A nanobody that is to hold this target has to satisfy two kinds of chemistry side by side. The target, a winged helix-turn-helix transcriptional regulator from Salipaludibacillus, belongs to a family of DNA-binding proteins. The surface addressed here has a greasy centre, formed by Val38, Cys39 and Ile42 on its helices and Trp73 on a strand. Around that centre the character changes: Arg60, Lys74 and Lys110 are basic, Asp43 and Asp46 are acidic, and the loop residues Gly71 and Gln72 offer hydrogen-bonding groups. A binder must cover the centre while placing the right polar or charged group at each point of the rim.

Every structure and every binding outcome described here was computed, and none was measured.

Target sequence: MKVANSKSLTDYAQLFKLMNDENRLKILLYLNEKELCVCNIIDLLDMSQPAVSQHLKRLRDASLIKMRSHGQWKFYSLNERGPHSEFVKKILAELPSAREEVDALNSNGKLVICTTVE

Starting nanobody: QVKLQESGGGLVQPGESLTLSCAVSVRGASILGMGWYRQAPGKQREMVASIYFDDDIYYLDSVKGRFTVSRDNTKNTVKLQMNSLKPEDTAIYYCNAGTHSSKLSYQYWGQGTQVTVSS

Residues are numbered sequentially along each chain, not by an antibody scheme. In the starting complex, the nanobody's first loop (CDR1) laid Leu32 on Cys39, Gln49 and Trp73 of the target. The second (CDR2) brought Tyr52, Phe53, Asp54 and Asp56 to the region around Lys74. The third (CDR3) reached Gln72 through Asn96, Asp43 through His100, and Trp73 through Ser105 and Gln107. This design was the first reference. Each step below altered the reference of the moment, and a change was kept only if predicted binding improved.

**Step 1: D56Q**

The mutation D56Q, in CDR2, is predicted to weaken binding greatly, so Asp56 stayed. In the reference, Asp56 formed salt bridges with the target's Arg60 and Lys74 and also lay against Lys74. The variant could not be placed on the target with confidence, so its new contacts are unknown. Glutamine is similar in polarity but has no charge, and the loss of a negative group facing two basic residues probably accounts for the fall.

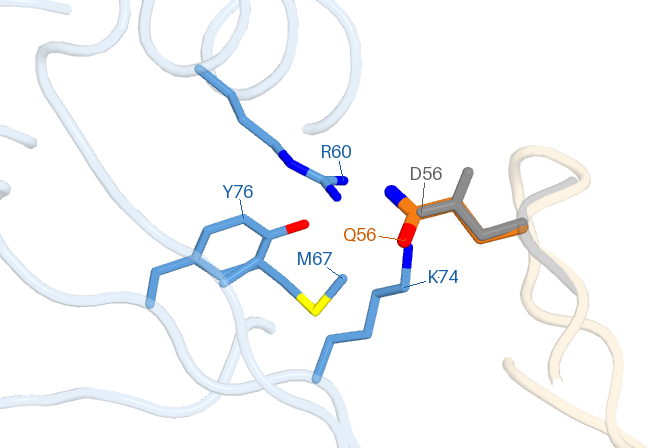
D56Q laid onto the earlier design's pose, with the old side chain in gray, the new one in orange, and the target's Arg60, Met67, Lys74 and Tyr76 in blue. Here and below, any dashes link polar atoms that lie close in one sampled model; the discussion ignores those that don't recur across predictions.

**Step 2: L32M**

L32M exchanged one hydrophobic CDR1 residue for another, and predicted affinity rose. The mutation was carried forward. Leu32 had touched Cys39, Gln49 and Trp73; Met32 kept Cys39 and Trp73 and exchanged Gln49 for Ile42. Elsewhere, the binder's Tyr52 gained contact with Ser69. Methionine's longer, more flexible side chain may simply fit this greasy centre better than leucine's branched one.

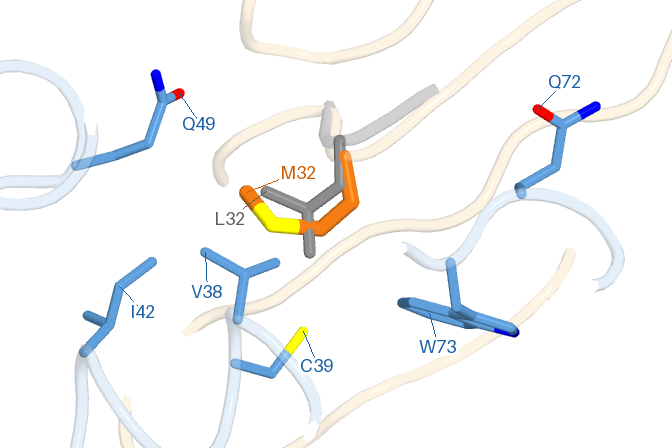
L32M beside the target's Val38, Cys39, Ile42, Gln49, Gln72 and Trp73.

**Step 3: Q107L**

With Met32 in place, Q107L was made near the end of CDR3. Predicted binding was stronger, and Leu107 joined the reference. Gln107 had been resting on the target's Val117, whereas Leu107 lay on Gln72 and Trp73. The move onto Trp73, a large aromatic surface, is a reasonable explanation for the gain.

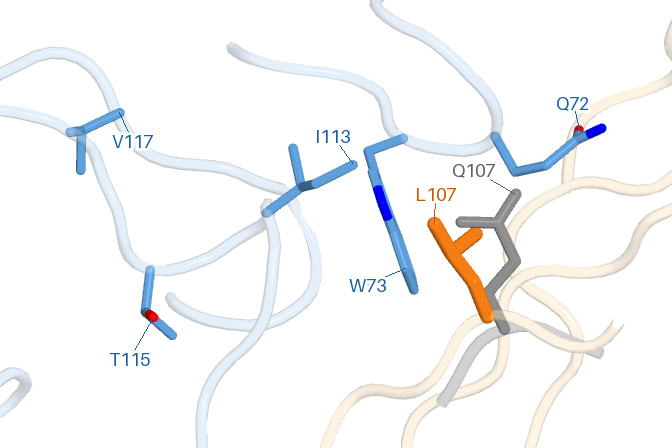
Q107L beside the target's Gln72, Trp73, Ile113, Thr115 and Val117.

**Step 4: D54Q**

D54Q removed the other CDR2 aspartate that faces Lys74, and it is expected to reduce affinity by a large margin. Asp54 was retained. It had packed against Lys74 and formed a salt bridge with it. No reliable placement emerged for the glutamine variant. As at position 56, the likely cost is the missing negative charge, since glutamine can offer Lys74 a hydrogen bond at most.

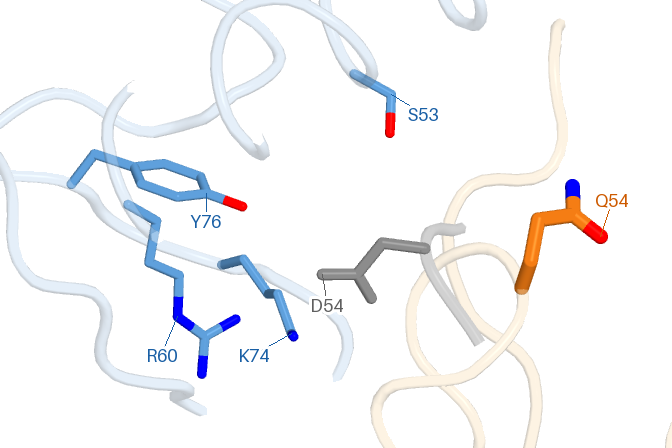
D54Q laid onto the earlier design's pose, near the target's Ser53, Arg60, Lys74 and Tyr76.

**Step 5: G35D**

Predicted affinity was far lower with G35D, at the end of CDR1, and the reference kept its glycine. Gly35 had only a marginal contact with the target's Gln72, so no important interaction was there to lose. The variant's position on the target was uncertain. Putting a bulkier, charged side chain where there had been none probably disturbed the closely fitted surroundings.

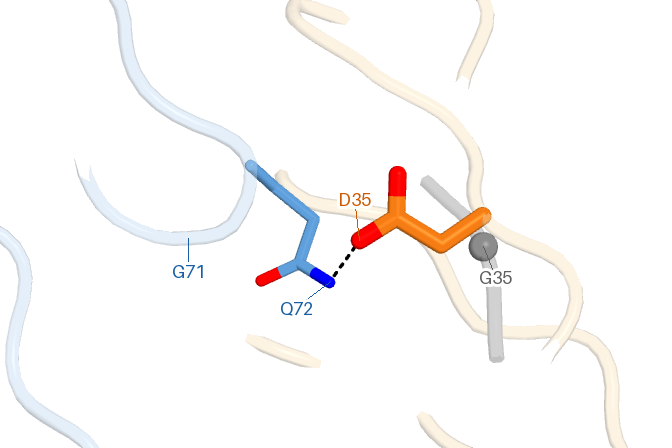
G35D near the target's Gly71 and Gln72.

**Step 6: Y52M**

Y52M replaced a CDR2 tyrosine with methionine. It is predicted to weaken binding, though less drastically than the losses above, and Tyr52 was kept. The tyrosine side chain had hydrogen-bonded to the backbone of Gly71 while touching Ser69, Gln72 and Lys74. Met52 still reached Gln72 and Lys74 and added Trp73, but it could not replace the hydrogen bond, which is the most likely reason for the decline. Other contacts shifted too: Tyr58 picked up Ser69, while Met47 lost Gly71 and Gly33 lost its backbone-to-backbone hydrogen bond with Gln72.

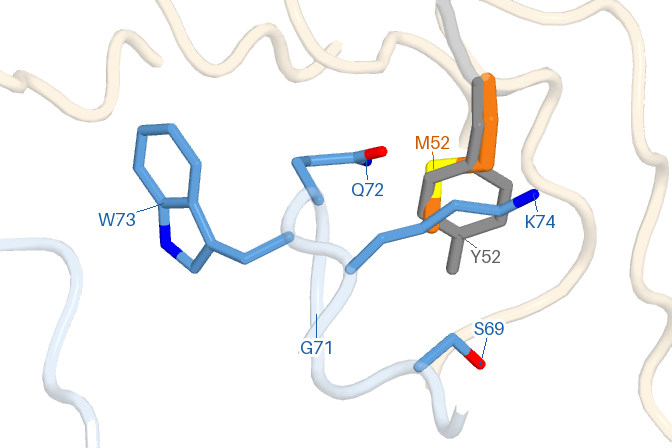
Y52M beside the target's Ser69, Gly71, Gln72, Trp73 and Lys74.

**Step 7: M32L, N96D and K103Q**

Three mutations were made together: M32L, which restored the original leucine, and N96D and K103Q in CDR3. Predicted binding was much weaker, and none was kept. Leu32 returned to Gln49 and gave up Ile42. Asp96 still hydrogen-bonded to Gln72 through its side chain, but the bond from its backbone was gone, as was Gly33's backbone bond to the same residue. Gln103 held on to Asp43 and added Lys110. The weakened hold on Gln72 may have contributed, but the combined result cannot be divided among the three.

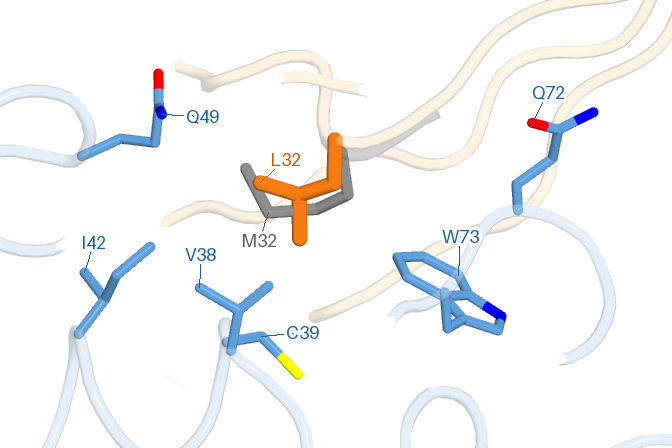
M32L beside the target's Val38, Cys39, Ile42, Gln49, Gln72 and Trp73.

**Step 8: G33S, F53Q and N96S**

This step combined G33S in CDR1, F53Q in CDR2 and N96S in CDR3. Predicted affinity fell steeply, and the reference was unchanged. Phe53 had spread over Val38, Gln49, Ser53, Lys74 and Tyr76; Gln53 kept only the first two. Ser33 and Ser96 both hydrogen-bonded to Gln72, yet the backbone bonds from positions 33, 34 and 96 to that residue disappeared, along with the one from Ser50's side chain. Losing the broad aromatic surface of Phe53 is one plausible cause, but the separate contributions remain unknown.

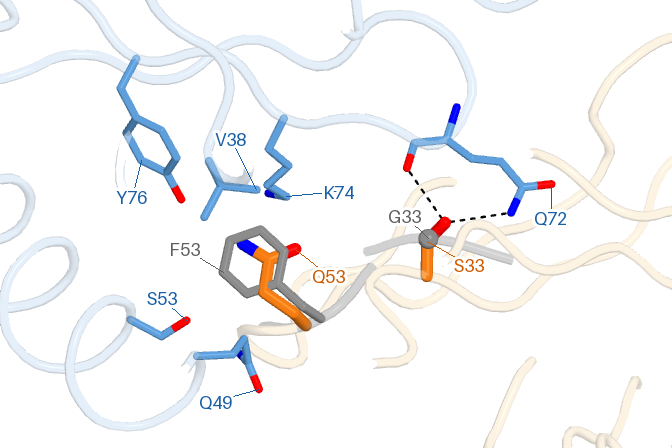
F53Q and G33S near the target's Val38, Gln49, Ser53, Gln72, Lys74 and Tyr76.

**Step 9: S50Y, T99Y and S105T**

S50Y in CDR2 was joined by T99Y and S105T in CDR3. The set is expected to reduce affinity severely, and it was dropped. Ser50 had hydrogen-bonded to Gln72; Tyr50 merely lay against it. Tyr99 settled on nothing in particular, while Thr105 kept Trp73 and added Cys39. The backbone bonds from Gly33 and Met34 to Gln72 were lost, although Tyr37 formed a new hydrogen bond there. Bulk at position 50 may have pushed the neighbouring loops out of place, but no single mutation can be blamed.

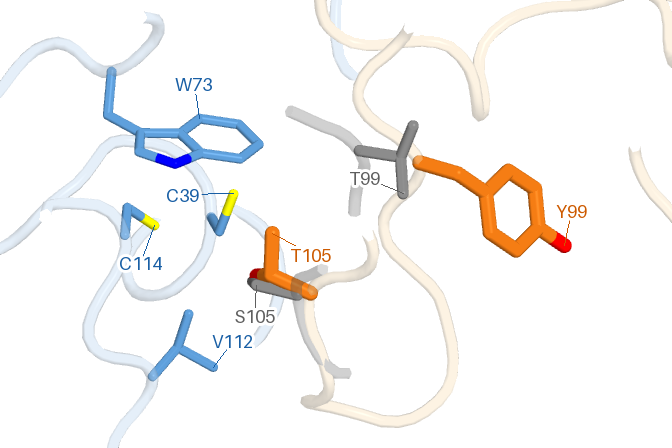
S105T and T99Y near the target's Cys39, Trp73, Val112 and Cys114.

**Step 10: G98W**

G98W put the largest natural side chain in place of the smallest, in CDR3. It is predicted to weaken binding by a wide margin, so Gly98 remained. The glycine had made only slight contact with Gln72 and Trp73, and the tryptophan variant gave no dependable pose. The probable problem is size: there seems to be little room here for a large ring system.

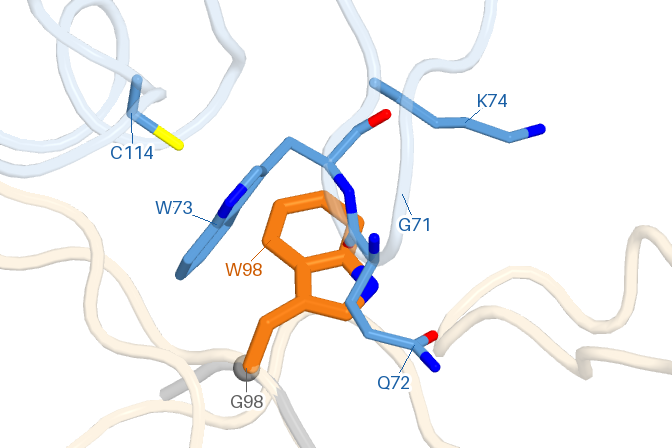
G98W laid onto the earlier design's pose, near the target's Gly71, Gln72, Trp73, Lys74 and Cys114.

**Step 11: K103Y**

K103Y, in CDR3, left predicted affinity essentially unchanged and was not adopted. Lys103 had lain against Asp43 and hydrogen-bonded to it through its backbone. Tyr103 preserved both, added a side-chain hydrogen bond to Asp43's backbone, and extended to Leu105 and Lys110. Met32, meanwhile, lost Ile42. The contacts alone do not show why the additions brought no benefit; perhaps the loss of lysine's attraction to Asp43 offset them.

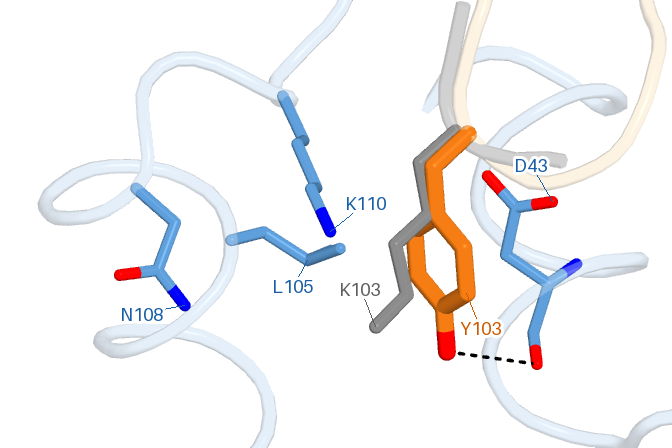
K103Y beside the target's Asp43, Leu105, Asn108 and Lys110.

**Step 12: H100I**

With H100I, also in CDR3, predicted binding was far weaker, and His100 stayed. Its side chain had hydrogen-bonded to Asp43 and to the backbone of Cys39, while packing on Cys39. Ile100 kept only the packing. Lys103's backbone bond to Asp43 and Met32's contact with Ile42 also vanished. Isoleucine cannot hydrogen-bond through its side chain, so leaving Asp43 without its polar partner is the likeliest cause.

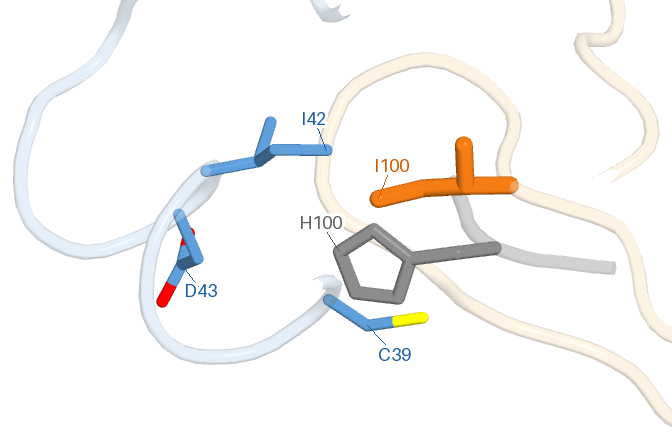
H100I beside the target's Cys39, Ile42 and Asp43.

**Step 13: S105A**

S105A removed a hydroxyl group from CDR3 and made no real difference to predicted affinity; the serine was retained. Both residues packed on Trp73, which suggests that the hydroxyl contributes little. Around it, His100 gained Ile42 but lost its bond to Cys39's backbone, and Met32 lost Ile42.

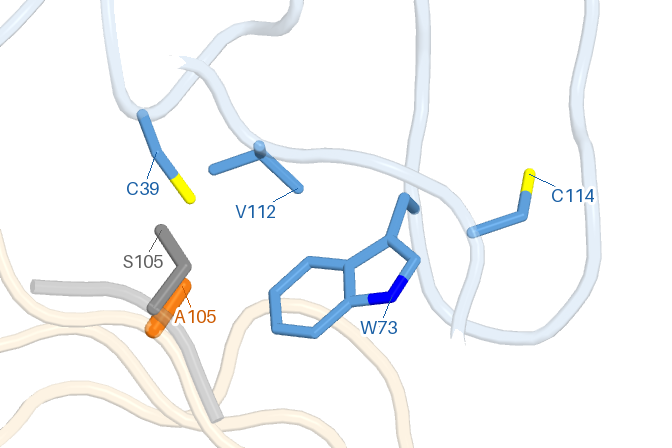
S105A near the target's Cys39, Trp73, Val112 and Cys114.

**Step 14: L104E**

L104E brought a negative charge into CDR3 near the target's Lys110. Predicted binding held level, and the reference kept Leu104. The leucine had packed on Lys110, whereas Glu104 found no lasting partner. The original contact therefore seems to matter little, and the hoped-for attraction of opposite charges did not appear.

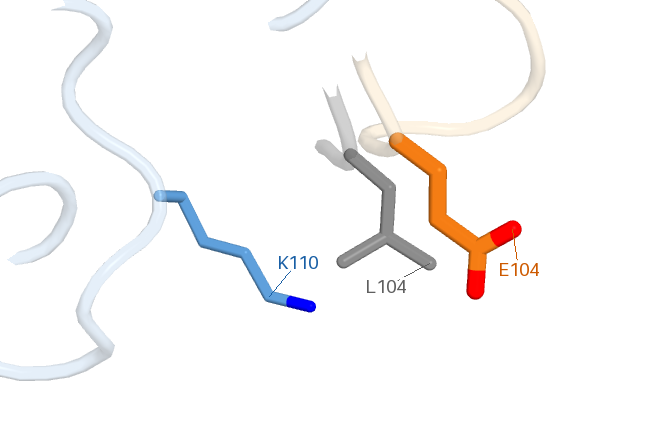
L104E near the target's Lys110.

**Step 15: F53K, D54E and Y106E**

F53K and D54E, neighbours in CDR2, were combined with Y106E in CDR3. Predicted affinity was very much lower, and all three were rejected. Phe53 had covered Val38, Gln49, Ser53, Lys74 and Tyr76; Asp54 had its salt bridge with Lys74; Tyr106 had grazed Trp73 and Lys110. No trustworthy arrangement was found for the variant. A lysine at position 53 would bring positive charge close to Lys74, a likely source of repulsion, though the individual effects cannot be separated.

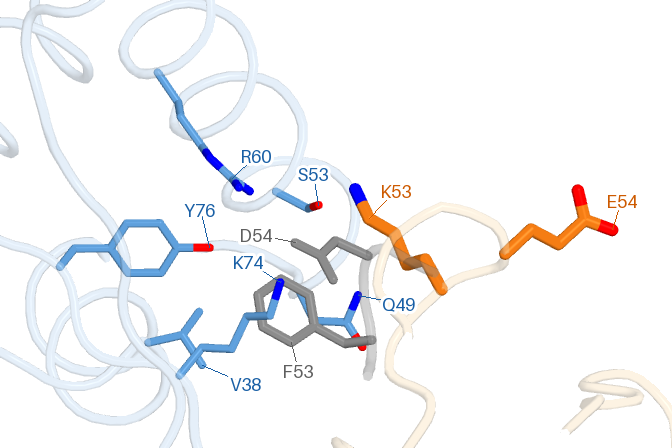
F53K and D54E laid onto the earlier design's pose, near the target's Val38, Gln49, Ser53, Arg60, Lys74 and Tyr76.

**Step 16: T99I, S102R and K103Y**

K103Y returned, now with T99I and S102R, all in CDR3. The trio is predicted to strengthen binding, and all three mutations entered the reference. Ile99 touched Trp73 as lightly as Thr99 had. Arg102 formed a salt bridge with Asp46, where Ser102 had only skimmed Asp43. Tyr103 kept Asp43 and added Leu105 and Lys110. Because K103Y alone had been neutral, the new charge pairing at Arg102 is an attractive explanation, but neither it nor Ile99 was tested separately.

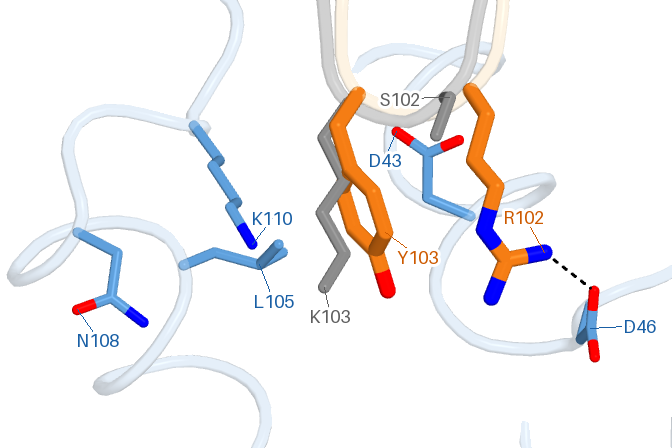
K103Y and S102R beside the target's Asp43, Asp46, Leu105, Asn108 and Lys110.

**Step 17: G33R**

G33R, in CDR1, is expected to reduce affinity drastically, and Gly33 was kept. The glycine had shared a backbone-to-backbone hydrogen bond with Gln72. Arg33 hydrogen-bonded to Gln72 and packed on it, but the bonds from Met34's backbone and Ser50's side chain to that residue were lost, as was Met47's contact with Gly71. The large side chain probably displaced the loop from its close fit.

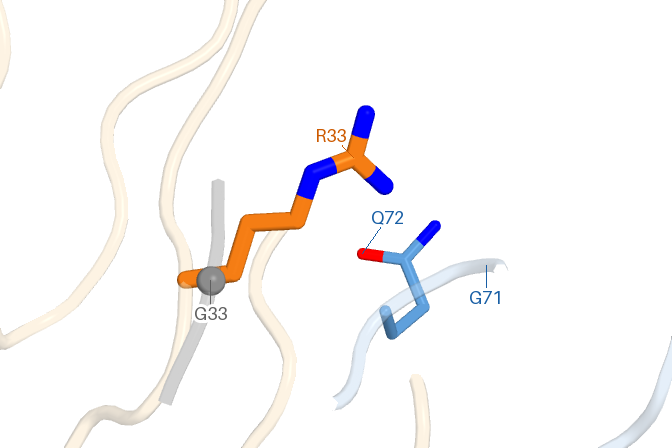
G33R beside the target's Gly71 and Gln72.

**Step 18: L107N**

L107N made position 107 polar again, with a shorter side chain than the original glutamine. Predicted affinity was about the same, and Leu107 stayed. Asn107 lost Gln72 but kept Trp73. That shared contact may be why the two residues performed alike.

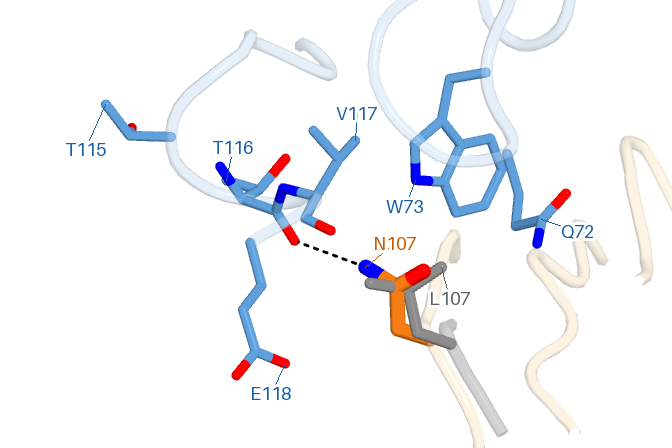
L107N near the target's Gln72, Trp73, Thr115, Thr116, Val117 and Glu118.

**The design after the last step**

The best design was therefore the one reached at step 16. It differs from the starting nanobody by L32M, T99I, S102R, K103Y and Q107L, and its predicted affinity is far higher.

Final nanobody: QVKLQESGGGLVQPGESLTLSCAVSVRGASIMGMGWYRQAPGKQREMVASIYFDDDIYYLDSVKGRFTVSRDNTKNTVKLQMNSLKPEDTAIYYCNAGIHSRYLSYLYWGQGTQVTVSS

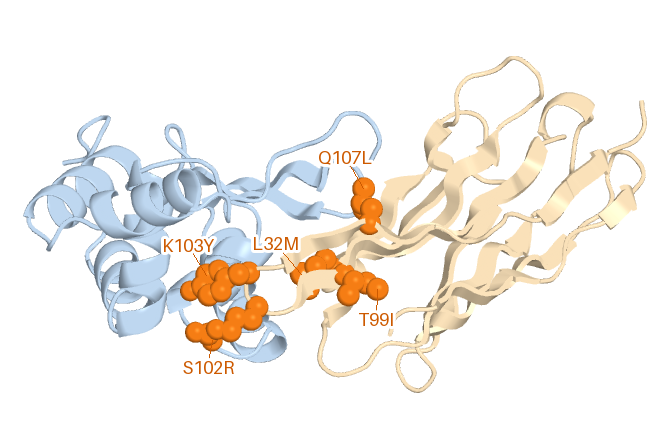
The whole final complex, with the target in pale blue, the binder in pale orange, and the side chains that differ from the start as orange spheres.

**What this target wants from a binder**

The predictions favor negative charge opposite the target's Lys74. Asp54 and Asp56 should stay acidic, since glutamine was costly at either position; glutamate at 54 was tried only in a losing combination. Tyr52 is best kept for its hydrogen bond to Gly71's backbone. Phe53 offers a broad aromatic surface, and both combinations that replaced it fared badly, although neither isolates its role.

Around Gln72, compactness appears to matter. Glycine is favored at positions 33, 35 and 98, where larger side chains were heavily penalized. Ser50 and Asn96 also hydrogen-bond to Gln72 and are prudent to keep, but they were changed only alongside other residues.

On the greasy centre, methionine is preferred to leucine at position 32. Position 107 favors leucine over glutamine, with asparagine a near equal, so contact with Trp73 may count for more than greasiness. Position 105 tolerates serine or alanine.

Toward the acidic rim, His100 should keep its ability to hydrogen-bond with Asp43. Arginine at 102 is a promising partner for Asp46, with the caution that it arrived in company. Position 103 accepts lysine or tyrosine, and position 104 seems indifferent to leucine or glutamate. Above all, the predictions advise against removing the charges that face Lys74, burying bulk beside Gln72, or giving up the polar group that meets Asp43.